Biochemist: The surface in question is one face of a bacterial protein, the glyoxalase/fosfomycin resistance/dioxygenase domain-containing protein, and an 84-residue minibinder is modelled against it.
Target sequence: MIKKLTPVLVVEAIESILPLWDALGFQRTAEVPHGDRLGFVILQSGAAELMYQTFDSVRADEPRVGQTFGRAGLFIEVDDLEMIAKRVPKGIEVVVERRKTFYGATEMILRDAAGNTVVLAEMEK
Starting binder sequence: MLSYEKVEKRIIKLLKSFGISGISVELLDDKGEKYEFLFRSEDGIRFKLIVNKYTLSIKLKADKFFWSLSLFKDRIVEVLREKD

Computed backbone of the complex, before any changes:
């Protein structure tokens, strides 16, 4: 079961896009620095959510992902990662099979047939 | 409005449910409409949490990146809004 889908937009500098989203009424609900700037931000207005990340932050996180991460990707919350993973067709590139986070989630990172990054994540119950 | 003690207790409980130990919390600011906390753990977890006292909306400032910070953020809001 898919619980949530969040766009991830990759940019050179996050600070440059913030005025648009401030004007649209979005709030920064999470952020992570990278060096002297923002490397990652979650923007939210009610149920609407999107993420911005810098190219530098993506490359520093996982080199295999950062080498080919385009300008956009998808973050998808699932309720049963193992079940969803069994449905992934053979031939789909699995960049990271399982990455356990400190905050109770496990991530799987795929590349679709067109080269786009898809992150699947399950939160501990 | 939650007291800062209740916020601390609920977040510590959440972190423990993930198997995180050695948790410490510091109330950095209680002025105005928001609390600001610094949470740390023995295994290196560190984040600031800003909580609106009345709406219970949050801002999470973490030093380690994961896309799934989105899920952690959601769970924090959920536990802060649980009824007693």
């Amino acid at each position: 079961m898919i619980k949530k889908l969040t766009p991830v937009l990759v940019v050179e500098a996050i600070e440059s896009i913030l005025p648009l989203w401030d004007a649209l009424g979005f709030q920064r609900t999470a952020e992570v620095p990278h060096g002297d700037r923002l490397g990652f931000v979650i923007l939210q207005s009610g149920a609407a959510e999107l993420m911005y990340q810098t190219f530098d932050s993506v490359r520093a996180d996982e080199p295999r992902v950062g080498q080919t991460f385009g300008r956009a990707g998808l973050f998808i919350e699932v309720d049963d990662l193992e079940m969803i993973a069994k449905r992934v067709p053979k031939g789909i590139e699995v960049v990271v099979e399982r990455r356990k986070t400190f905050y109770g989630a496990t991530e799987m990172i795929l590349r679709d047939a067109a080269g786009n990054t898809v992150v699947l994540a399950e939160m501990e119950k | 409005m939650l007291s800062y003690e209740k916020v601390e207790k609920r977040i510590i409980k959440l972190l423990k449910s993930f198997g995180i130990s050695g948790i410490s919390v510091e109330l950095l600011d209680d002025k105005g409409e928001k609390y600001e906390f610094l949470f740390r753990s023995e295994d290196g977890i560190r984040f600031k949490l800003i909580v609106n006292k009345y709406t219970l909306s949050i801002k999470l400032k973490a030093d380690k990146f994961f896309w799934s910070l989105s899920l952690f953020k959601d769970r924090i809001v959920e536990v802060l809004r649980e009824k007693d």
What does that surface look like?

Structural biologist: It is mostly β-strand, with a greasy middle that includes the target's Phe40, Met51, Phe75, Val119 and Met123. Charged residues surround it: Lys4, Arg28, Glu31, Glu49, Arg99 and Glu107. A loop carries two aromatics, Phe102 and Tyr103. The binder lays its second helix, residues 67 to 75, across the middle, with Trp67 in the greasy part. Its strand 4 pairs with the target through backbone hydrogen bonds from Leu60 to the target's Thr29 and Glu31. All structures and outcomes here are computed, not measured: each is a prediction model's view of the interface, not a lab result. Whether any design really binds is unknown.

Biochemist: The first variant joins p.Asp63Leu and p.Ser70Lys. Asp63, in a loop, only grazes the target's Val32. Ser70, in helix 2, hydrogen-bonds to the target's Lys4 and Glu49. What happens?

Structural biologist: It ranks lower, so the starting design stays the baseline. Lys70 forms a salt bridge with the target's Glu49 and touches Thr6, Ile42 and Phe75, but it also brings a second positive charge up to Lys4. The binder's Asp74 loses its own salt bridge with Lys4, and that crowding of charge is a likely cost. Leu63 merely grazes Val32 and Pro33.

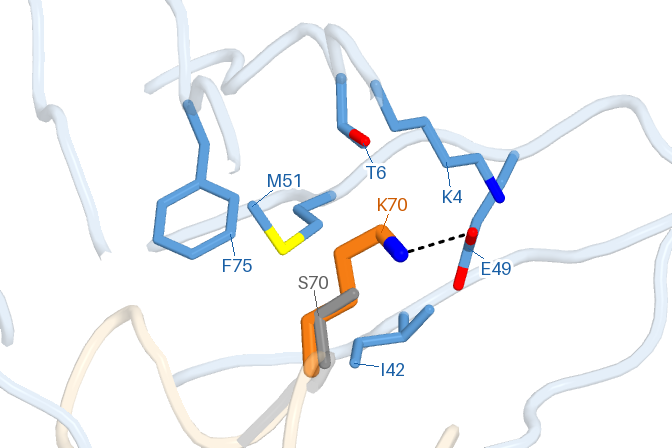
Close-up of p.Ser70Lys near the target's Lys4, Glu49 and Phe75, with the old side chain in gray, the new one in orange and target residues in blue. The close-ups each come from a single predicted structure, whose polar contacts are dashed; the text goes by what most predictions agree on, which may be fewer bonds.

Biochemist: Next, p.Leu69Met with p.Phe72Leu. Both residues sit in helix 2 and rest against the target's Tyr103.

Structural biologist: This pair is predicted to be deleterious, and the baseline is unchanged. Met69 actually reaches more of the target, adding Val32 and Phe40 to Tyr103, while Leu72 still meets Tyr103. Perhaps Leu72, smaller and not aromatic, is a poorer partner for that tyrosine, but the contacts alone don't settle it.

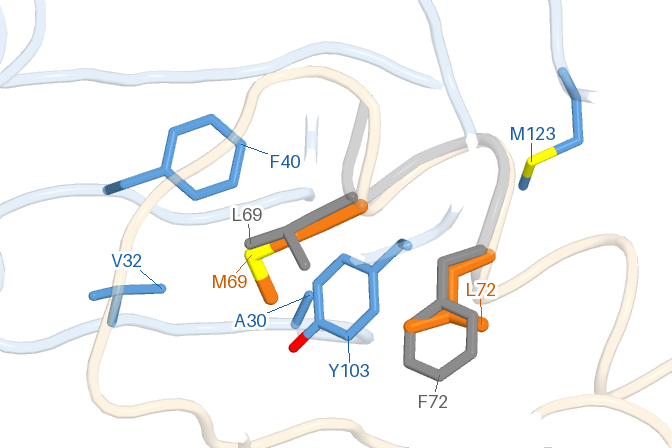
Close-up of p.Leu69Met and p.Phe72Leu beside the target's Val32, Phe40 and Tyr103.

Biochemist: Now two strand positions, p.Arg46Met and p.Leu60Tyr. Arg46 just brushes the target's Tyr103. Leu60 covers Ala30 and makes those backbone hydrogen bonds to Thr29 and Glu31.

Structural biologist: The modelled interaction gets weaker, so neither mutation is kept. Tyr60 retains the contact with Ala30 and both backbone hydrogen bonds, and Met46 has no lasting contact. Nothing in these contacts explains the drop.

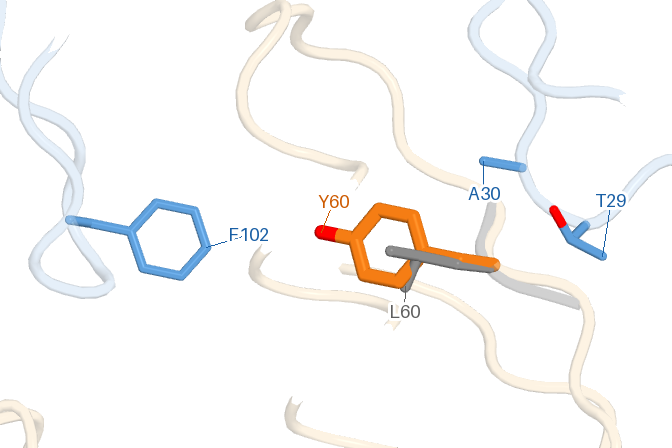
Close-up of p.Leu60Tyr near the target's Thr29, Ala30 and Phe102.

Biochemist: Then p.Lys73Pro and p.Arg75Met, both in helix 2. Lys73 has a salt bridge with the target's Glu49, a hydrogen bond to Gln44 and contacts with Thr29 and Ile42, though Lys4 is close by. Arg75 lies against Met123, and its side chain hydrogen-bonds to the backbone of Glu124.

Structural biologist: Strongly deleterious, by prediction, and the baseline stands. Pro73 touches only Thr29, and Met75 holds on to nothing. The probable reason is the loss of both positive side chains' polar bonds, in a helix that proline also tends to disrupt.

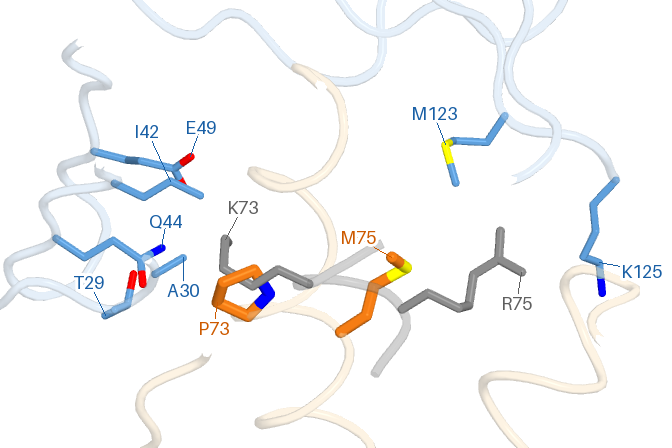
Close-up of p.Lys73Pro and p.Arg75Met near the target's Gln44, Glu49 and Met123.

Biochemist: What about the loop just before that helix, with p.Phe65Ala and p.Phe66Tyr? Phe65 touches the target's Phe40, Gln53 and Asp61. Phe66 touches Arg99, Thr101, Tyr103 and Glu107.

Structural biologist: This variant is predicted to be neutral, and the baseline is retained. Ala65 contacts Val32 and Phe40, and its backbone hydrogen-bonds to Asp61. Tyr66 keeps all its partners except Tyr103. Nearby, Trp67 gains the target's Phe40 and Met51 but loses its backbone hydrogen bond to Glu107, so gains and losses may simply offset each other.

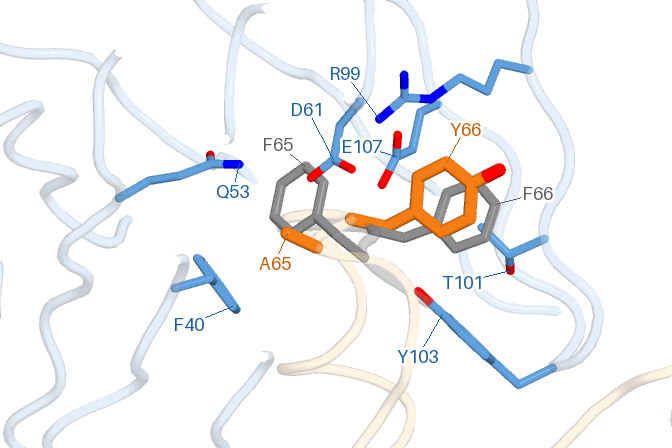
Close-up of p.Phe65Ala and p.Phe66Tyr near the target's Phe40, Asp61, Arg99 and Thr101.

Biochemist: Back in helix 2, p.Leu71Phe comes with p.Arg75Lys. Leu71 nestles among the target's Phe75, Glu77, Ala121 and Met123. Arg75 is as described before.

Structural biologist: The variant ranks lower and is set aside. Phe71 is left with Met123 alone, and Lys75 has no steady partner, so the hydrogen bond to the backbone of Glu124 is gone. The bulkier ring may suit Leu71's place less well, though the two mutations can't be separated here.

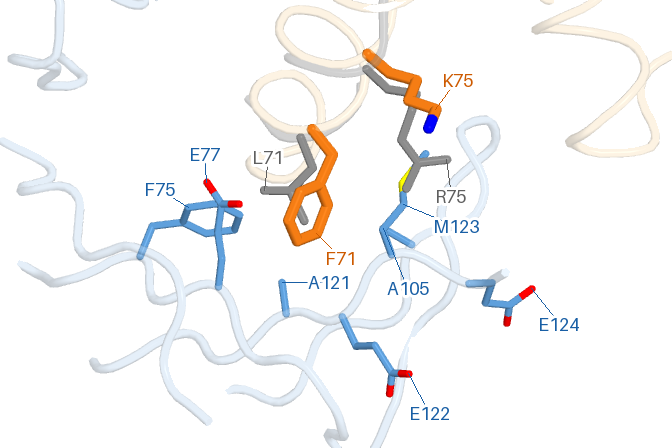
Close-up of p.Leu71Phe and p.Arg75Lys near the target's Phe75, Ala121, Met123 and Glu124.

Biochemist: p.Phe18Ser and p.Phe65Arg come together next. Phe18, in helix 1, meets the target's Tyr103, Gly104, Met123 and Glu124. Phe65 still touches Phe40, Gln53 and Asp61.

Structural biologist: Also predicted to be deleterious, so both phenylalanines remain. Arg65 looks busy: a salt bridge with the target's Asp61, a hydrogen bond to the backbone of Ser57, and contacts with Val32 and Phe40, with Arg99's like charge nearby. Ser18, however, only skims Tyr103. Swapping a large greasy side chain for a small polar one there is a plausible cost.

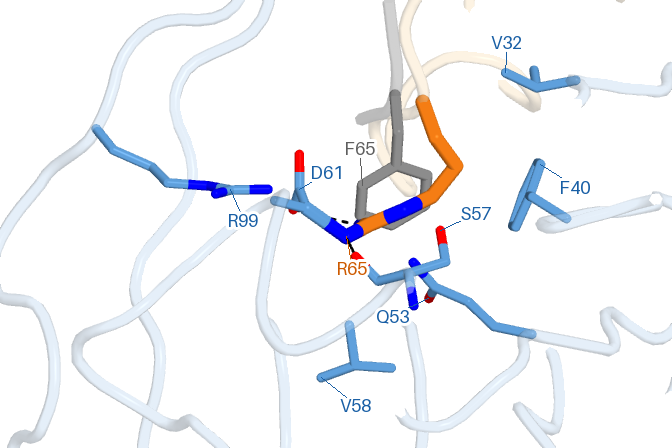
Close-up of p.Phe65Arg near the target's Phe40, Ser57, Asp61 and Arg99.

Biochemist: Now two acidic substitutions, p.Ile45Glu and p.Asp63Glu. Ile45, in strand 3, leans on the target's Phe102, and Asp63 grazes Val32.

Structural biologist: This one ranks higher, and both mutations go into the baseline. Glu45 still rests against Phe102, and Glu63 still grazes Val32. Elsewhere, the binder's Ser68 gains a hydrogen bond to the target's Thr101, while Phe66 loses Arg99. Such small changes don't really explain the improvement, nor show which mutation matters.

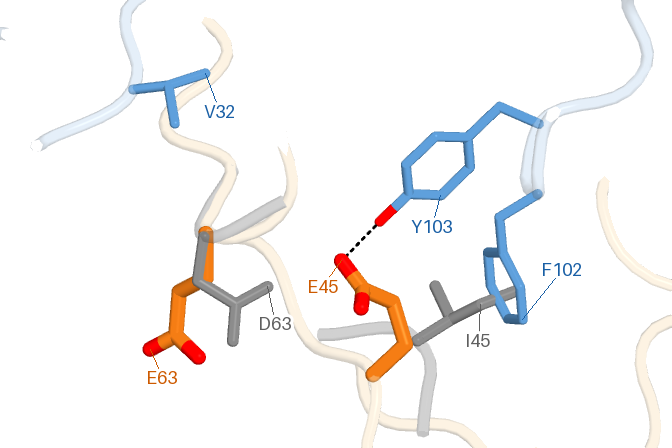
Close-up of p.Ile45Glu and p.Asp63Glu near the target's Val32, Phe102 and Tyr103.

Biochemist: On that new baseline, p.Lys59Leu and p.Lys61Ile change strand 4. Lys59 lies along the target's Arg28, and Lys61 against Glu31.

Structural biologist: The modelled interaction gets stronger, and both mutations are carried forward. Leu59 now covers Arg28, Thr29, Ala30 and Glu31, while Ile61 stays on Glu31. A likely reason is that an uncharged, greasy side chain lies along this strand more comfortably than a lysine facing Arg28. The pair shares the credit.

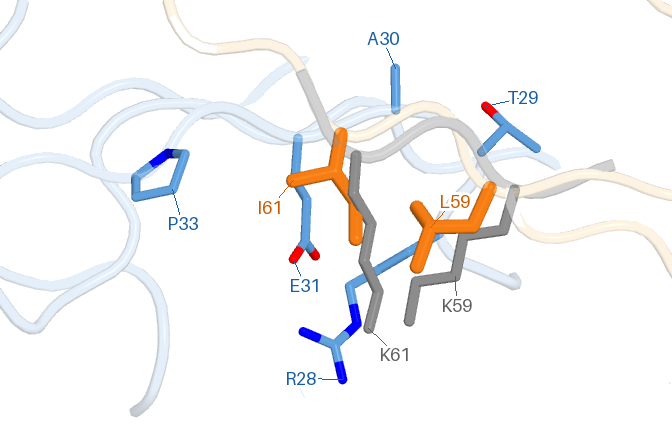
Close-up of p.Lys59Leu and p.Lys61Ile near the target's Arg28, Thr29, Ala30 and Glu31.

Biochemist: Would a ring do as well? p.Leu59Phe is tried with p.Leu15Phe. Leu59 has the four contacts you just listed, and Leu15, in helix 1, grazes the target's Phe102.

Structural biologist: The variant ranks much lower, and the baseline keeps both leucines. Phe59 touches the same four residues, and Phe15 settles against Phe102. But the binder's Phe65 loses the target's Val32, Phe40 and Gln53. The added bulk may shift the binder, though which ring is responsible is unclear.

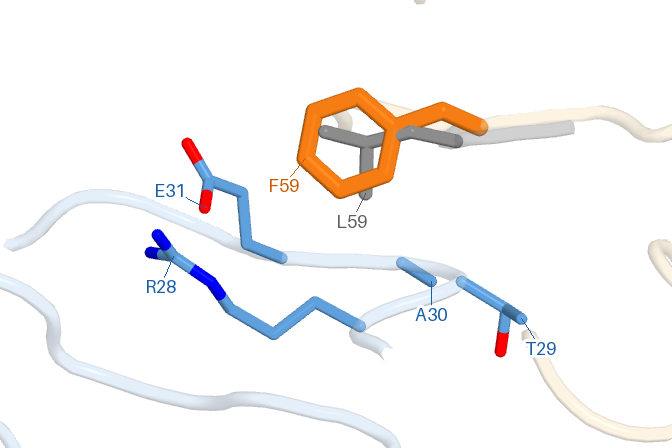
Close-up of p.Leu59Phe near the target's Arg28, Thr29, Ala30 and Glu31.

Biochemist: p.Glu45Gln and p.Asp74Pro follow. Glu45 sits against the target's Phe102. Asp74, in helix 2, forms a salt bridge with Lys4, with the acidic Glu49 and Glu77 not far away.

Structural biologist: Predicted to be deleterious, so Glu45 and Asp74 stay. Gln45 keeps its place on Phe102, but Pro74 has no lasting contact. Losing the negative charge that pairs with the target's Lys4 is the likeliest reason, although Ile61 and Phe65 of the binder lose contacts too.

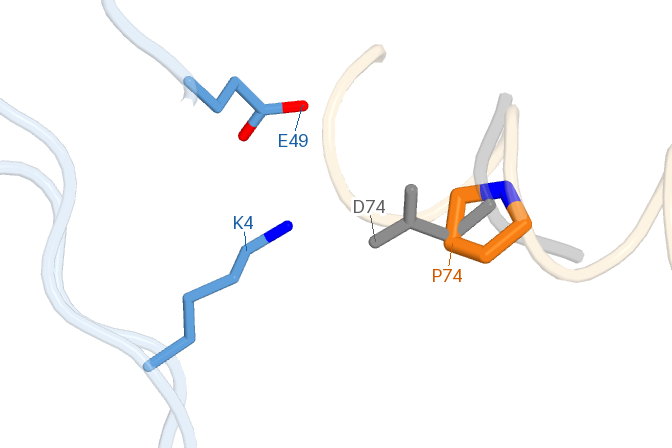
Close-up of p.Asp74Pro near the target's Lys4 and Glu49.

Biochemist: Position 65 comes up again, as p.Phe65Ser with p.Ile20Leu. Phe65 touches the target's Val32, Phe40, Gln53 and Asp61. Ile20, in a loop, touches Phe102.

Structural biologist: The variant is predicted to be beneficial, and Leu20 and Ser65 join the baseline. Ser65 gives up Gln53, keeps Val32, Phe40 and Asp61, and adds a hydrogen bond to Ser57. Leu20 still meets Phe102. A small polar side chain may simply suit the target's Ser57 and Asp61, but the effect of Leu20 isn't isolated.

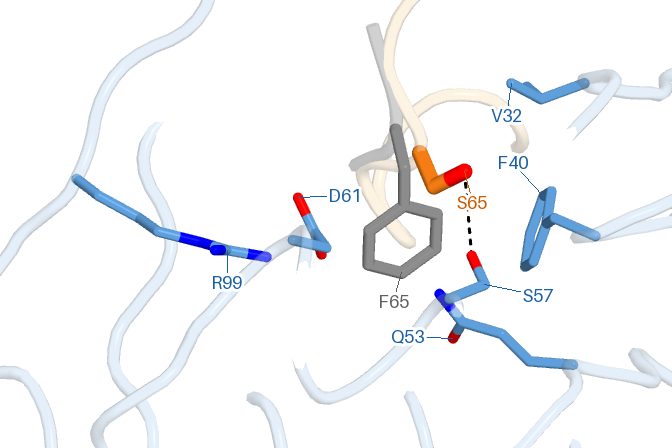
Close-up of p.Phe65Ser near the target's Val32, Phe40, Ser57 and Asp61.

Biochemist: Next, p.Leu59Met and p.Glu63Gln. Leu59 covers the target's Arg28 to Glu31, and Glu63 grazes Val32.

Structural biologist: No real change in rank, so the baseline stays put. Met59 loses only Ala30, and Gln63 grazes Val32 as before. Methionine is also flexible and greasy, which fits a neutral result.

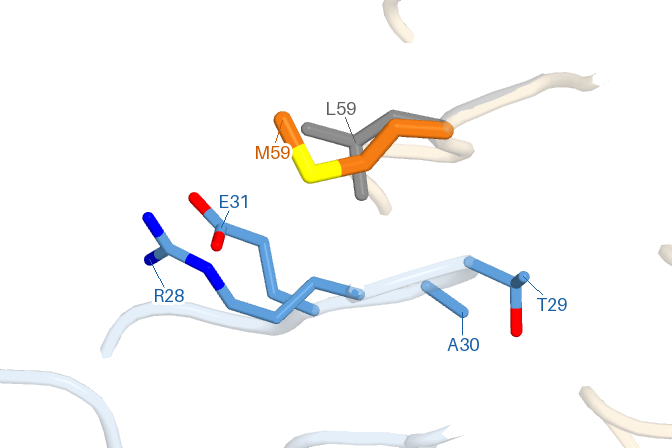
Close-up of p.Leu59Met near the target's Arg28, Thr29, Ala30 and Glu31.

Biochemist: And p.Leu59Val with p.Phe66Tyr? Leu59 still has its four contacts, while Phe66 now touches the target's Arg99 and Thr101.

Structural biologist: Neutral again, and neither mutation is adopted. Val59, being shorter, reaches only Glu31. Tyr66 keeps both partners. Why the lost contacts at 59 cost nothing isn't evident from the model.

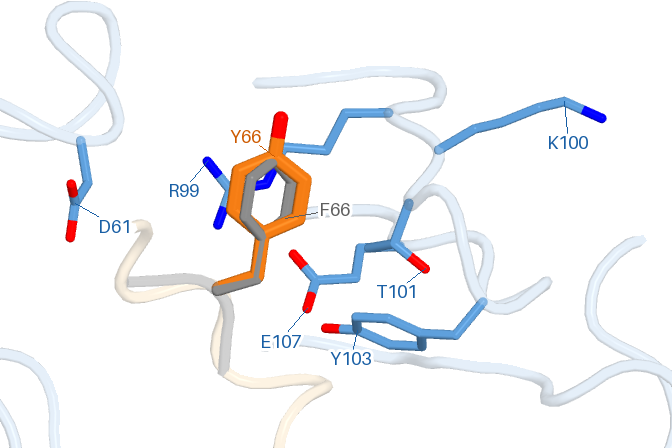
Close-up of p.Phe66Tyr near the target's Arg99, Thr101, Tyr103 and Glu107.

Biochemist: Then p.Ile58Val and p.Phe72Lys. Ile58, in strand 4, brushes the target's Arg28 and Thr29. Phe72 sits against both loop aromatics, Phe102 and Tyr103.

Structural biologist: The modelled interaction gets much weaker, and the baseline holds. Val58 behaves like Ile58. Lys72 still touches Tyr103, and its side chain hydrogen-bonds to the backbone of Phe102, but a charged chain is probably a poor substitute for a ring beside two aromatics.

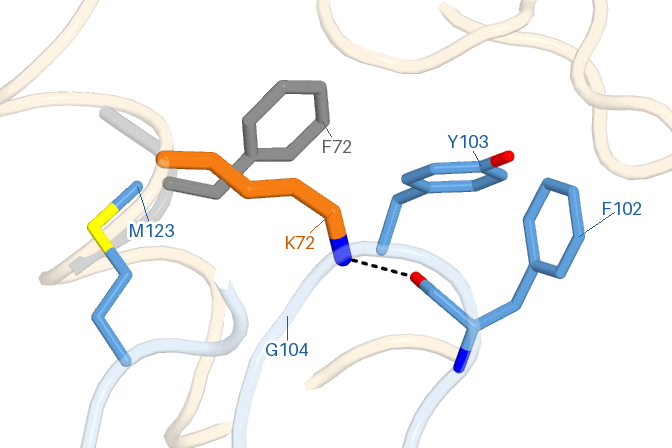
Close-up of p.Phe72Lys near the target's Phe102, Tyr103 and Met123.

Biochemist: p.Leu59Glu is paired with p.Leu71Phe. Leu59 spans the target's Arg28 to Glu31, and Leu71 sits among Phe75, Glu77, Ala121 and Met123.

Structural biologist: It ranks lower, so both leucines stay. Glu59 gains a salt bridge with Arg28 but faces the like charge of Glu31. Phe71 touches more than Leu71 did, adding Ala105 and Glu122, yet the binder's Leu69 loses Tyr103. As before, the larger ring may fit poorly, and contact number alone doesn't predict rank.

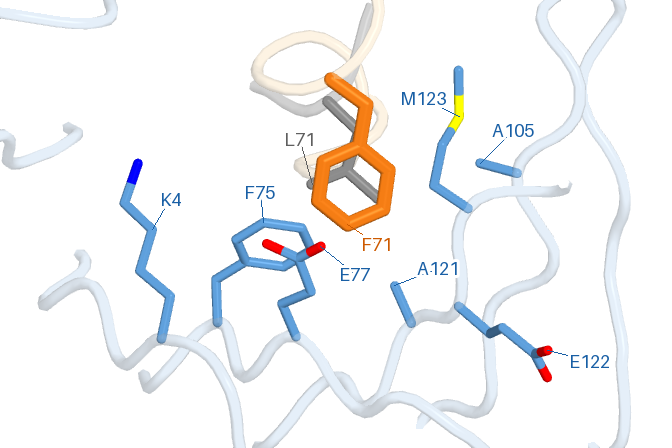
Close-up of p.Leu71Phe near the target's Phe75, Ala105, Ala121 and Met123.

Biochemist: What of p.Phe18Met and p.Phe72Trp? Phe18 touches the target's Tyr103 and Met123, and Phe72 touches Phe102 and Tyr103.

Structural biologist: Predicted to be deleterious, and both phenylalanines are kept. Met18 and Trp72 each retain only Tyr103. The binder's Trp67 and Ser68 also lose hydrogen bonds to the target's Glu107. Neither replacement seems to match the size and shape of phenylalanine.

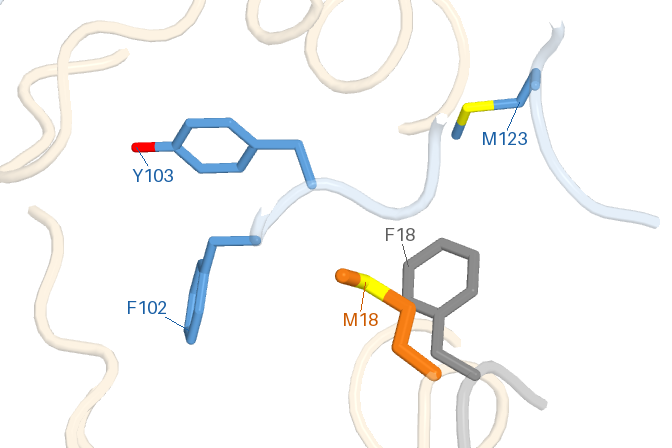
Close-up of p.Phe18Met near the target's Phe102, Tyr103 and Met123.

Biochemist: So which design comes out on top?

Structural biologist: The baseline carrying p.Ile20Leu, p.Ile45Glu, p.Lys59Leu, p.Lys61Ile, p.Asp63Glu and p.Phe65Ser. It ranks far above the starting design, and the model is confident of its interface.
Final binder sequence: MLSYEKVEKRIIKLLKSFGLSGISVELLDDKGEKYEFLFRSEDGERFKLIVNKYTLSILLIAEKSFWSLSLFKDRIVEVLREKD

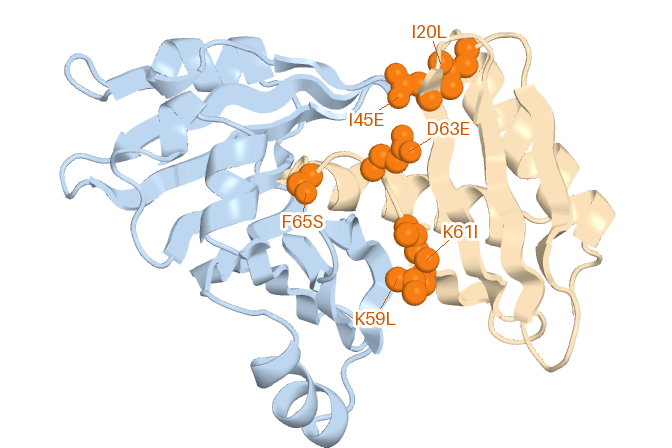
The whole final complex, with the target in pale blue, the binder in pale orange and the side chains that differ from the start as orange spheres.

Biochemist: What does this target want from a binder, then?

Structural biologist: The predictions favor a greasy, well-fitted helix 2 with polar residues at its edges. Trp67 fills the middle, though no variant tests it. Leu71 suits its place, since phenylalanine there sits in two lower-ranked variants. Phenylalanine is favored at 18 and 72, facing the loop aromatics: every replacement tried falls in a losing pair.

Biochemist: And the charged rim?

Structural biologist: The predictions favor keeping Ser70, Lys73, Asp74 and Arg75, which together answer the target's Lys4, Gln44, Glu49 and the backbone of Glu124. They disfavor a lysine at 70, close to Lys4, and proline within the helix. Each warning comes from paired mutations, so it remains tentative.

Biochemist: What about the strand and the loop?

Structural biologist: At 59, a flexible or compact greasy side chain is favored: leucine, methionine and valine rank about alike, while phenylalanine and glutamate appear in losing pairs. At 65, small and polar looks best, with serine in a winning pair, alanine in a neutral one and arginine in a losing one. Position 66 seems to accept phenylalanine or tyrosine. Glu45 and Glu63 arrive together in a better design, for reasons the contacts don't reveal.